Q: What are the target and the starting binder?

A: The target is an NFACT RNA-binding domain-containing protein from Bacilli: MASDGKTIILVGRNNLQNDELTFKIAKKDELWFHAKDIPGSHVVITGNLNPSDEVKTDAAELAAYYSKARFSNLVQVDMIEAKKLNKPTGGKPGFVTYTGQKTLRVTPEEEKIKAMKLTD

The starting design is a 90-residue minibinder: QRFESRVKGLSPKAKRIYFEIEDEFNDLGDEIAEAGFWDLFEEVDDAFTDLMMEVEKKPKTDEIYEEAKKEAEKILKKFRKIFKEKLANQ

Structure prediction before any mutation:
Amino acid sequence: MASDGKTIILVGRNNLQNDELTFKIAKKDELWFHAKDIPGSHVVITGNLNPSDEVKTDAAELAAYYSKARFSNLVQVDMIEAKKLNKPTGGKPGFVTYTGQKTLRVTPEEEKIKAMKLTD
Amino acid sequence: QRFESRVKGLSPKAKRIYFEIEDEFNDLGDEIAEAGFWDLFEEVDDAFTDLMMEVEKKPKTDEIYEEAKKEAEKILKKFRKIFKEKLANQ
């Protein structure tokens, strides 16, 4: 649950979940988040096609926290509509390509992230 | 439970077994990632992926998933040992 107390943000915990989240659960106009150019979870804001900047920041922090850059400051996180993602032929589960993304810079805060998990 | 595409068509028992396996792998992976061992985390994730993709090639029976659970426990035991060794060598 996001900081607005009502928006649901989904996070893949493994590559099979990332693949399902990205290509079967995410609706075409929903926003998808992933830490730029490093391994990490896929994150989707569900049920809110016009999320606030606060909710976008929440999703980006989750993507940064559940990535190889978990302990870094100012992690770059790509944000893009799910419809613009491509699954390469023969790619492993959870592998995607895309262009046209926006990039956010966030620092994940463990206590904020723990609070969002506890509302699940 | 929003991640149910891979359990579609399974009996309640087989579905429970799938999620038990997934939870164990995810929990171990989370511990490993929290300790900073990202390469080992990726190995654990790859092992779960490989195991379940092989299981999906077989009949969707309770017996197949019970067998998968036994294989998963062997794999998890191996990774827990590796993780403990890495922690000891910090």

Every structure and outcome here reflects a prediction model's reading of the interface rather than an experiment.

Q: Where does the binder sit?

A: Its N-terminal loop lies against target L16, Q17, E20, L21 and I25. Helix 1 passes target R13 and N14, while helix 2 runs along target N14 to L16 and reaches P39, S67, K68 and P93. Each variant is compared with the parent, the best design so far, and mutations are always in the binder.

Q: What does D to N at position 45, in helix 2, do?

A: The predicted effect is negative. Like the aspartate, asparagine hydrogen-bonds to target N15 and its backbone, but it no longer nestles against that residue. The bonds may be weaker without the negative charge.

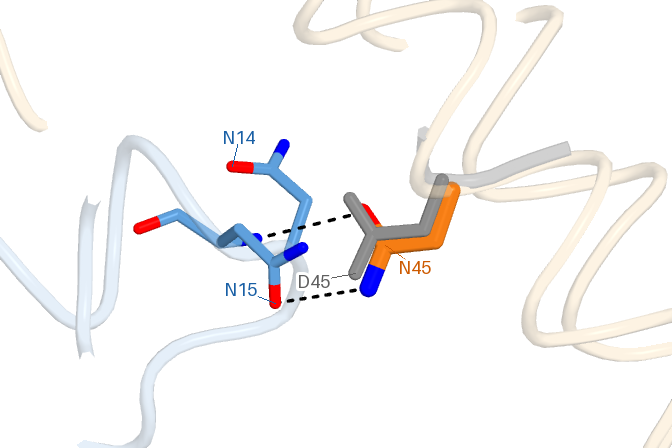
D to N at position 45 beside target N14 and N15, with the old side chain gray, the new one orange and target residues blue. The close-ups each come from a single predicted structure, whose polar contacts are dashed; some don't hold up in repeat predictions, and the text doesn't count them.

Q: And R to W at position 6 with A to D at position 33?

A: Predicted affinity decreases. In the loop, W6 keeps the arginine's contact with target L16, bonds to its backbone and reaches D19. In helix 1, D33 turns a faint contact into a salt bridge with target R70. However, binder S5 swaps a hydrogen bond to target E20 for one to K24, and binder D27 loses its bridge to target R13. These shifts may outweigh the additions.

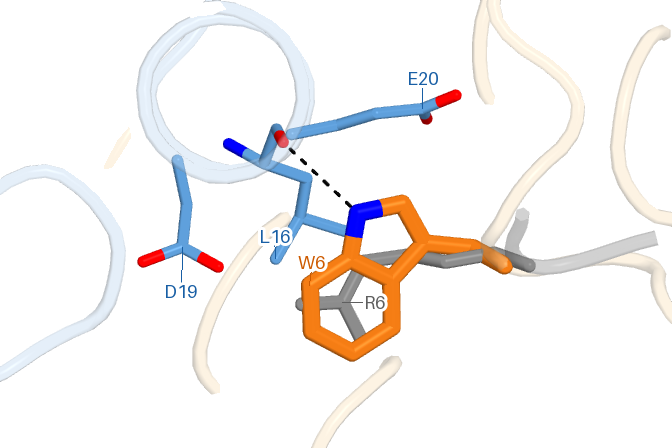
R to W at position 6, with target L16, D19 and E20.

Q: What about N to F at position 26, in helix 1?

A: It is a large predicted loss, and the binder can no longer be placed reliably. The asparagine lies against target R13 and hydrogen-bonds to N14. A phenyl ring cannot make that bond and is probably too bulky for this polar spot.

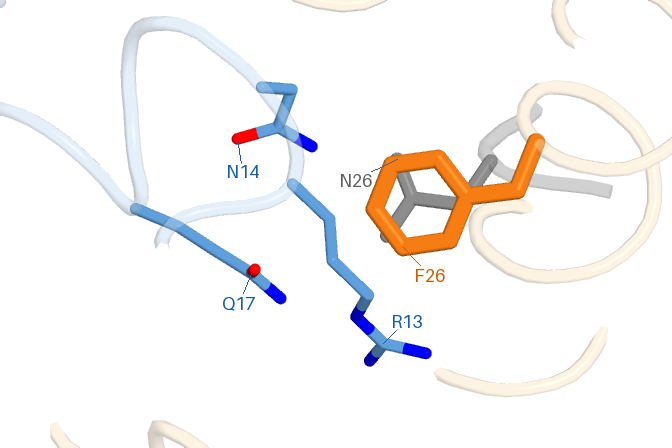
N to F at position 26, with target R13, N14 and Q17.

Q: How do F to V at position 3 and S to P at position 5 fare together?

A: The variant is far inferior by the score, with no trustworthy binding arrangement. In the parent's loop, F3 covers target Q17, E20, L21 and I25, and S5 bonds to target E20 through both backbone and side chain. Valine offers less surface, and proline lacks both the hydroxyl and the backbone NH. Either could be responsible.

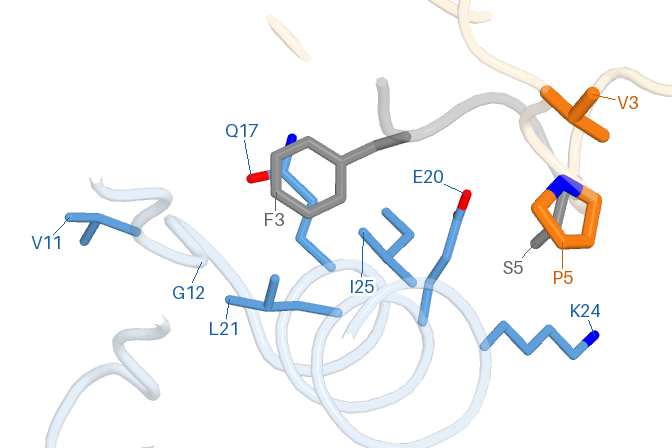
F to V at position 3 and S to P at position 5, overlaid on the parent's pose, with target V11, G12, Q17, E20, L21, K24 and I25.

Q: What happens with D to E at position 45?

A: Predicted affinity falls. Glutamate still bonds to the backbone of target N15 but drops the other hydrogen bond to that residue, and binder M52 leaves target L16. Taken with the asparagine result, this suggests that both charge and short length matter.

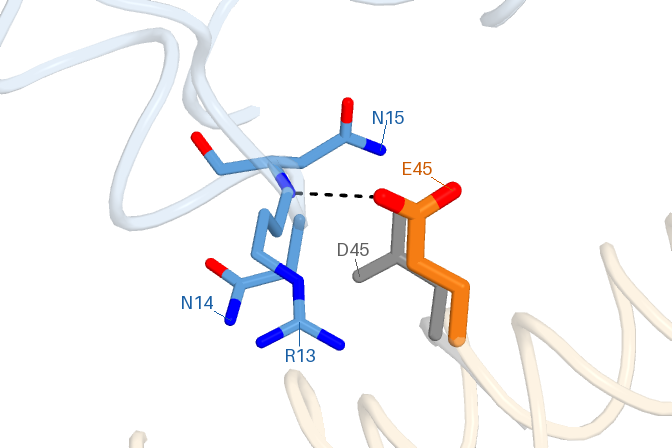
D to E at position 45, with target R13, N14 and N15.

Q: And F to R at position 41, in helix 2?

A: The predicted effect is positive, and this variant becomes the parent. Phenylalanine only grazes target R13, whereas arginine hydrogen-bonds to its backbone. A long donor side chain probably suits that backbone, even with a positive charge nearby.

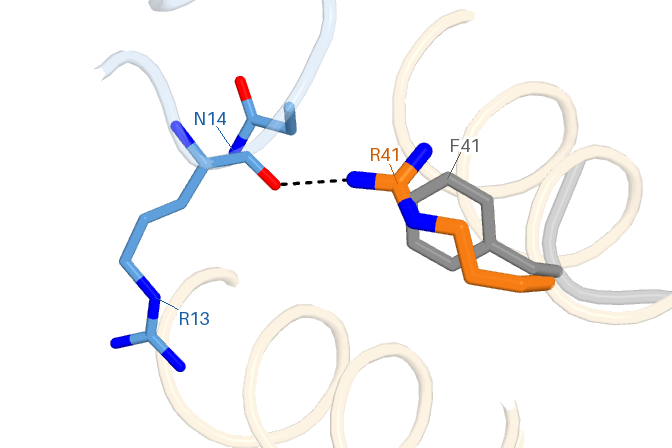
F to R at position 41, with target R13 and N14.

Q: What about A to V at position 33 with T to M at position 49?

A: Predicted affinity decreases sharply. V33 sits closer against target R70, and M49, in helix 2, extends the threonine's contact with target L16 to N15, K92 and P93. New polar contacts form nearby, but binder D45 loses a hydrogen bond to target N15 and binder N26 loosens against target N14. The extra bulk may disturb this central region.

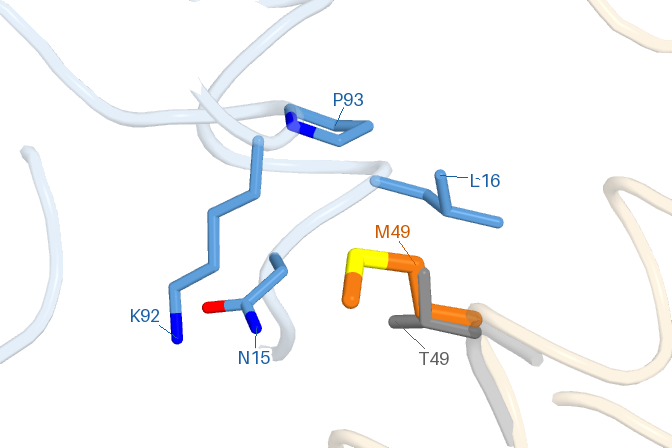
T to M at position 49, with target N15, L16, K92 and P93.

Q: How about S to I at position 5, A to G at position 33 and E to A at position 42?

A: Together they bring a large predicted loss. I5 keeps the backbone bond to target E20 and reaches K24, but lacks serine's hydroxyl bond. G33 still skims target R70 and F71, while A42, in helix 2, gives up light contact with target N15 and P39. Glycine may also weaken helix 1, though no mutation is isolated.

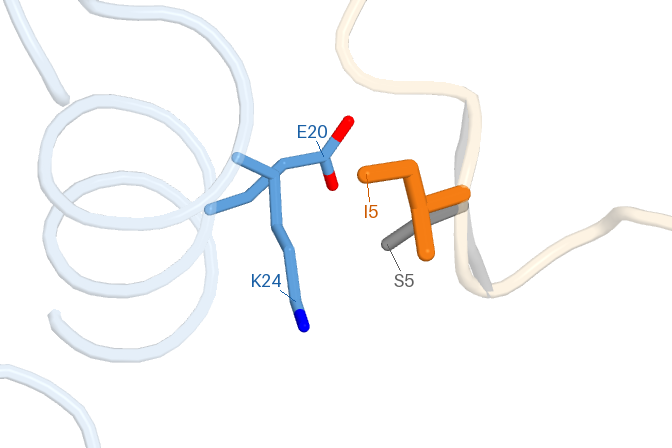
S to I at position 5, with target E20 and K24.

Q: And D to W at position 27 with E to S at position 42?

A: This pair is inferior by the score. Helix 1 loses the salt bridge from D27 to target R13, and neither new side chain holds a lasting target contact. Binder N26 also loosens against target N14. Contacts are given up without replacement, which may explain the decline.

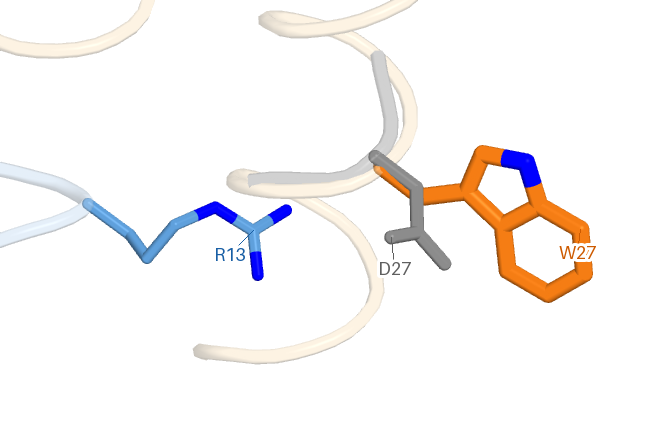
D to W at position 27, with target R13.

Q: What comes of D to E at both positions 30 and 46?

A: Predicted affinity increases, and both mutations pass into the parent. In helix 1, D30 only brushes target R13 and R70, but the longer E30 forms a salt bridge with R70. In helix 2, E46 comes just within reach of target K92, where D46 has no stable contact. Longer acids plausibly suit these basic residues, though the credit cannot be divided.

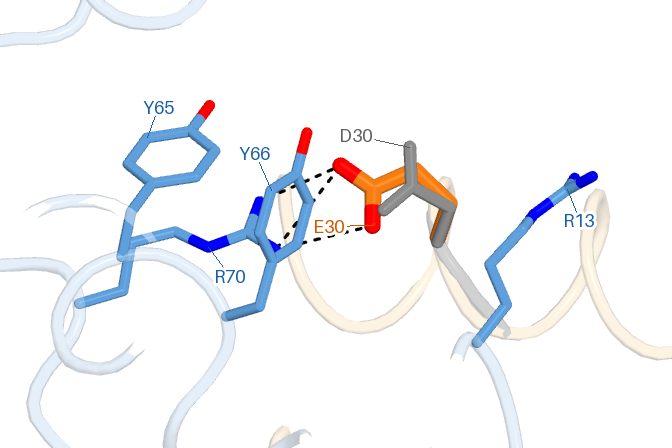
D to E at position 30, with target R13, Y65, Y66 and R70.

Q: What about S to G at position 5 with E to D at position 34?

A: The predicted effect is neutral, so the parent stays. G5 retains only the backbone bond to target E20. In helix 1, D34 turns a marginal contact into a salt bridge with target R70, and binder E46 pairs with target K92. Either the serine side chain is dispensable or the new bridges compensate.

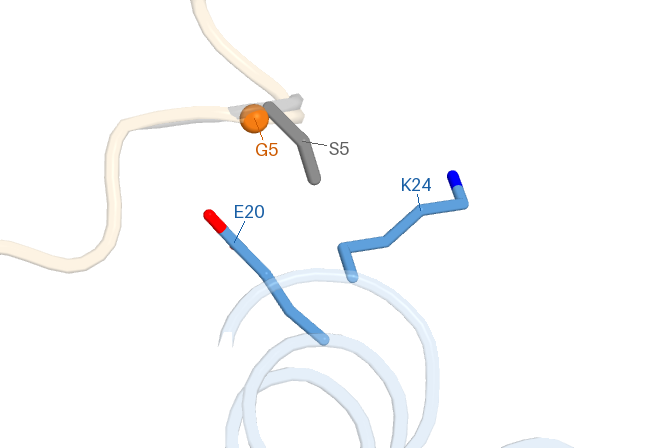
S to G at position 5, with target E20 and K24.

Q: And F to S at position 48, in helix 2?

A: The predicted effect is strongly negative. The ring rests against target N14 and L16, and serine keeps hold of neither. This probably leaves a gap beside the hydrophobic leucine.

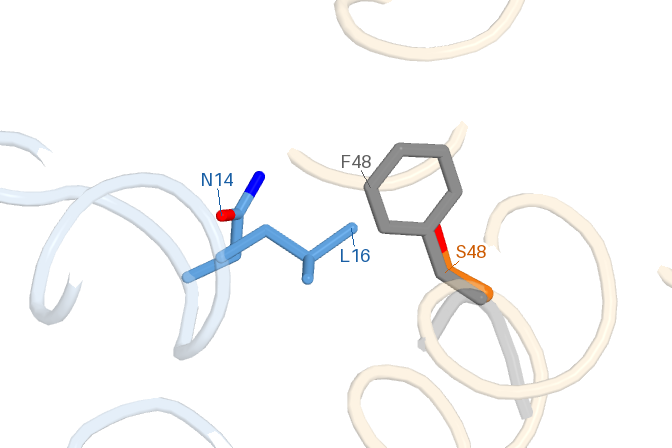
F to S at position 48, with target N14 and L16.

Q: What does E to L at position 31, in helix 1, do?

A: Predicted affinity is essentially unchanged, and the parent stays. Neither side chain engages the target consistently. Salt bridges appear from binder R6 to target D19 and from binder E46 to target K92, without evident benefit.

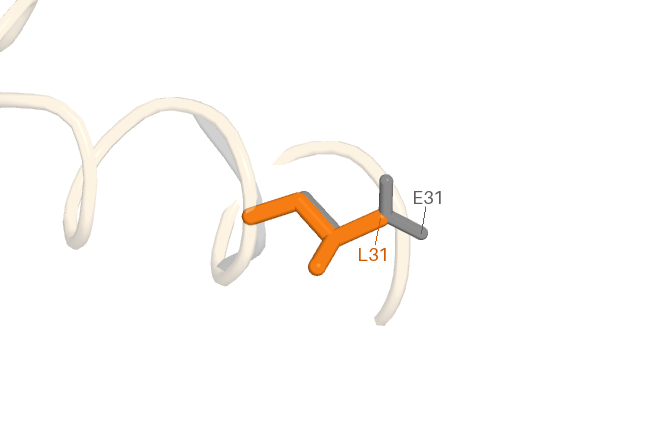
E to L at position 31, with no target residue near enough to draw.

Q: How does N to E at position 26 fare?

A: It is a predicted loss. Glutamate forms a salt bridge with target R13 but abandons N14. Binder D27 loses its own bridge to R13, and binder W38 leaves target P39, although binder E46 pairs with target K92. As with phenylalanine, the missing bond to N14 may be the cost.

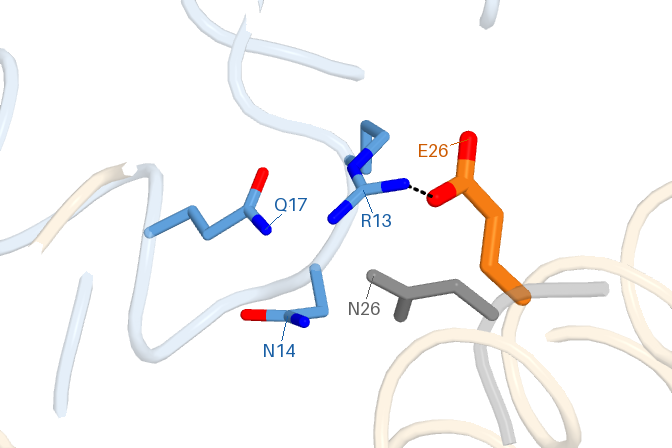
N to E at position 26, with target R13, N14 and Q17.

Q: And F to M at position 48?

A: The variant is inferior by the score, though less severely than with serine. Methionine still touches target N14 but misses L16, and binder N26 loosens against N14. The bridge from binder E46 to target K92 appears again. A flexible chain seems to fill only part of the ring's space.

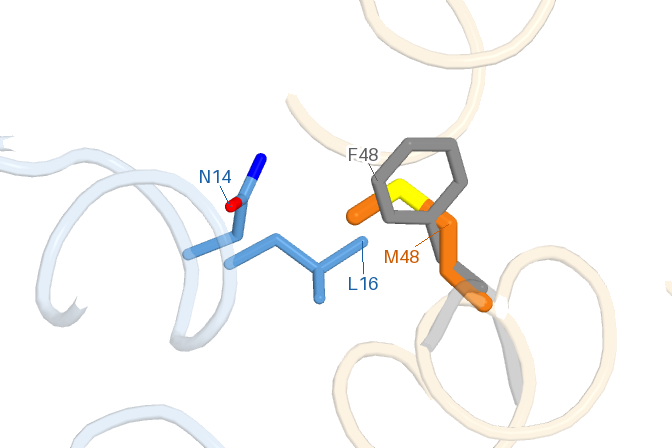
F to M at position 48, with target N14 and L16.

Q: What about E to T at position 22, D to Q at position 27 and M to L at position 53?

A: They give a predicted gain and are all kept. In helix 1, T22 gives up hydrogen bonds to target N14 and Q17, and Q27 gives up the bridge to target R13. In helix 2, L53 meets target P93 just as methionine does. The contacts do not explain the improvement.

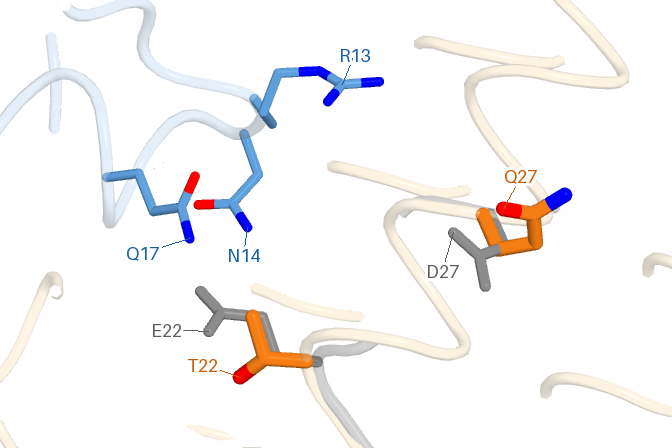
E to T at position 22 and D to Q at position 27, with target R13, N14 and Q17.

Q: Which design is best overall?

A: That last variant, which is far superior to the start by the score and has a confidently predicted interface. It carries T22, Q27, E30, R41, E46 and L53: QRFESRVKGLSPKAKRIYFEITDEFNQLGEEIAEAGFWDLREEVDEAFTDLMLEVEKKPKTDEIYEEAKKEAEKILKKFRKIFKEKLANQ

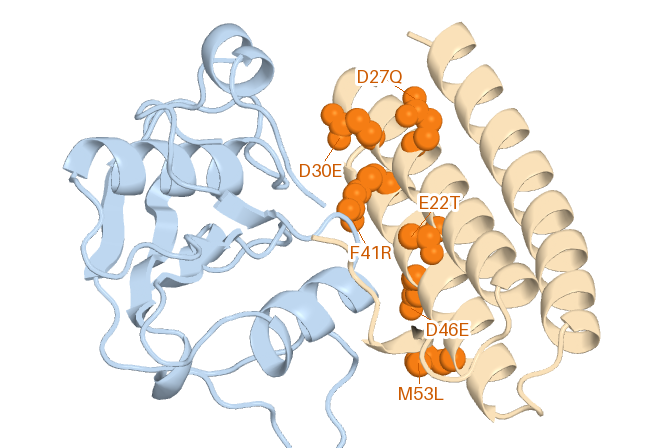
The final complex, with the target pale blue, the binder pale orange and side chains that differ from the start as orange spheres.

Q: What does this target want from a binder?

A: The predictions favor close polar fits around target R13 to N15: asparagine at binder position 26, a short acid at 45 and arginine at 41. They favor an aromatic ring at 48 against target N14 and L16, beside binder T49, M52 and L53, which cover target L16 and P93.

The best design also has a long acid at 30, bridging target R13 and R70. Its loop lays F3 over target L21 and I25 and bonds to target E20 through the backbone at 4 and 5. Its W38, never varied, covers target P39 and Y66 to K68.

The predictions argue against shrinking 48 or replacing 26 or 45. From combined mutations, they more tentatively disfavor valine at 3, proline or isoleucine at 5, and added bulk at 33 or 49. Position 31 tolerates leucine, and the acids at 22 and 27 appear dispensable. An extra salt bridge does not reliably raise predicted affinity, especially when existing contacts are lost with it.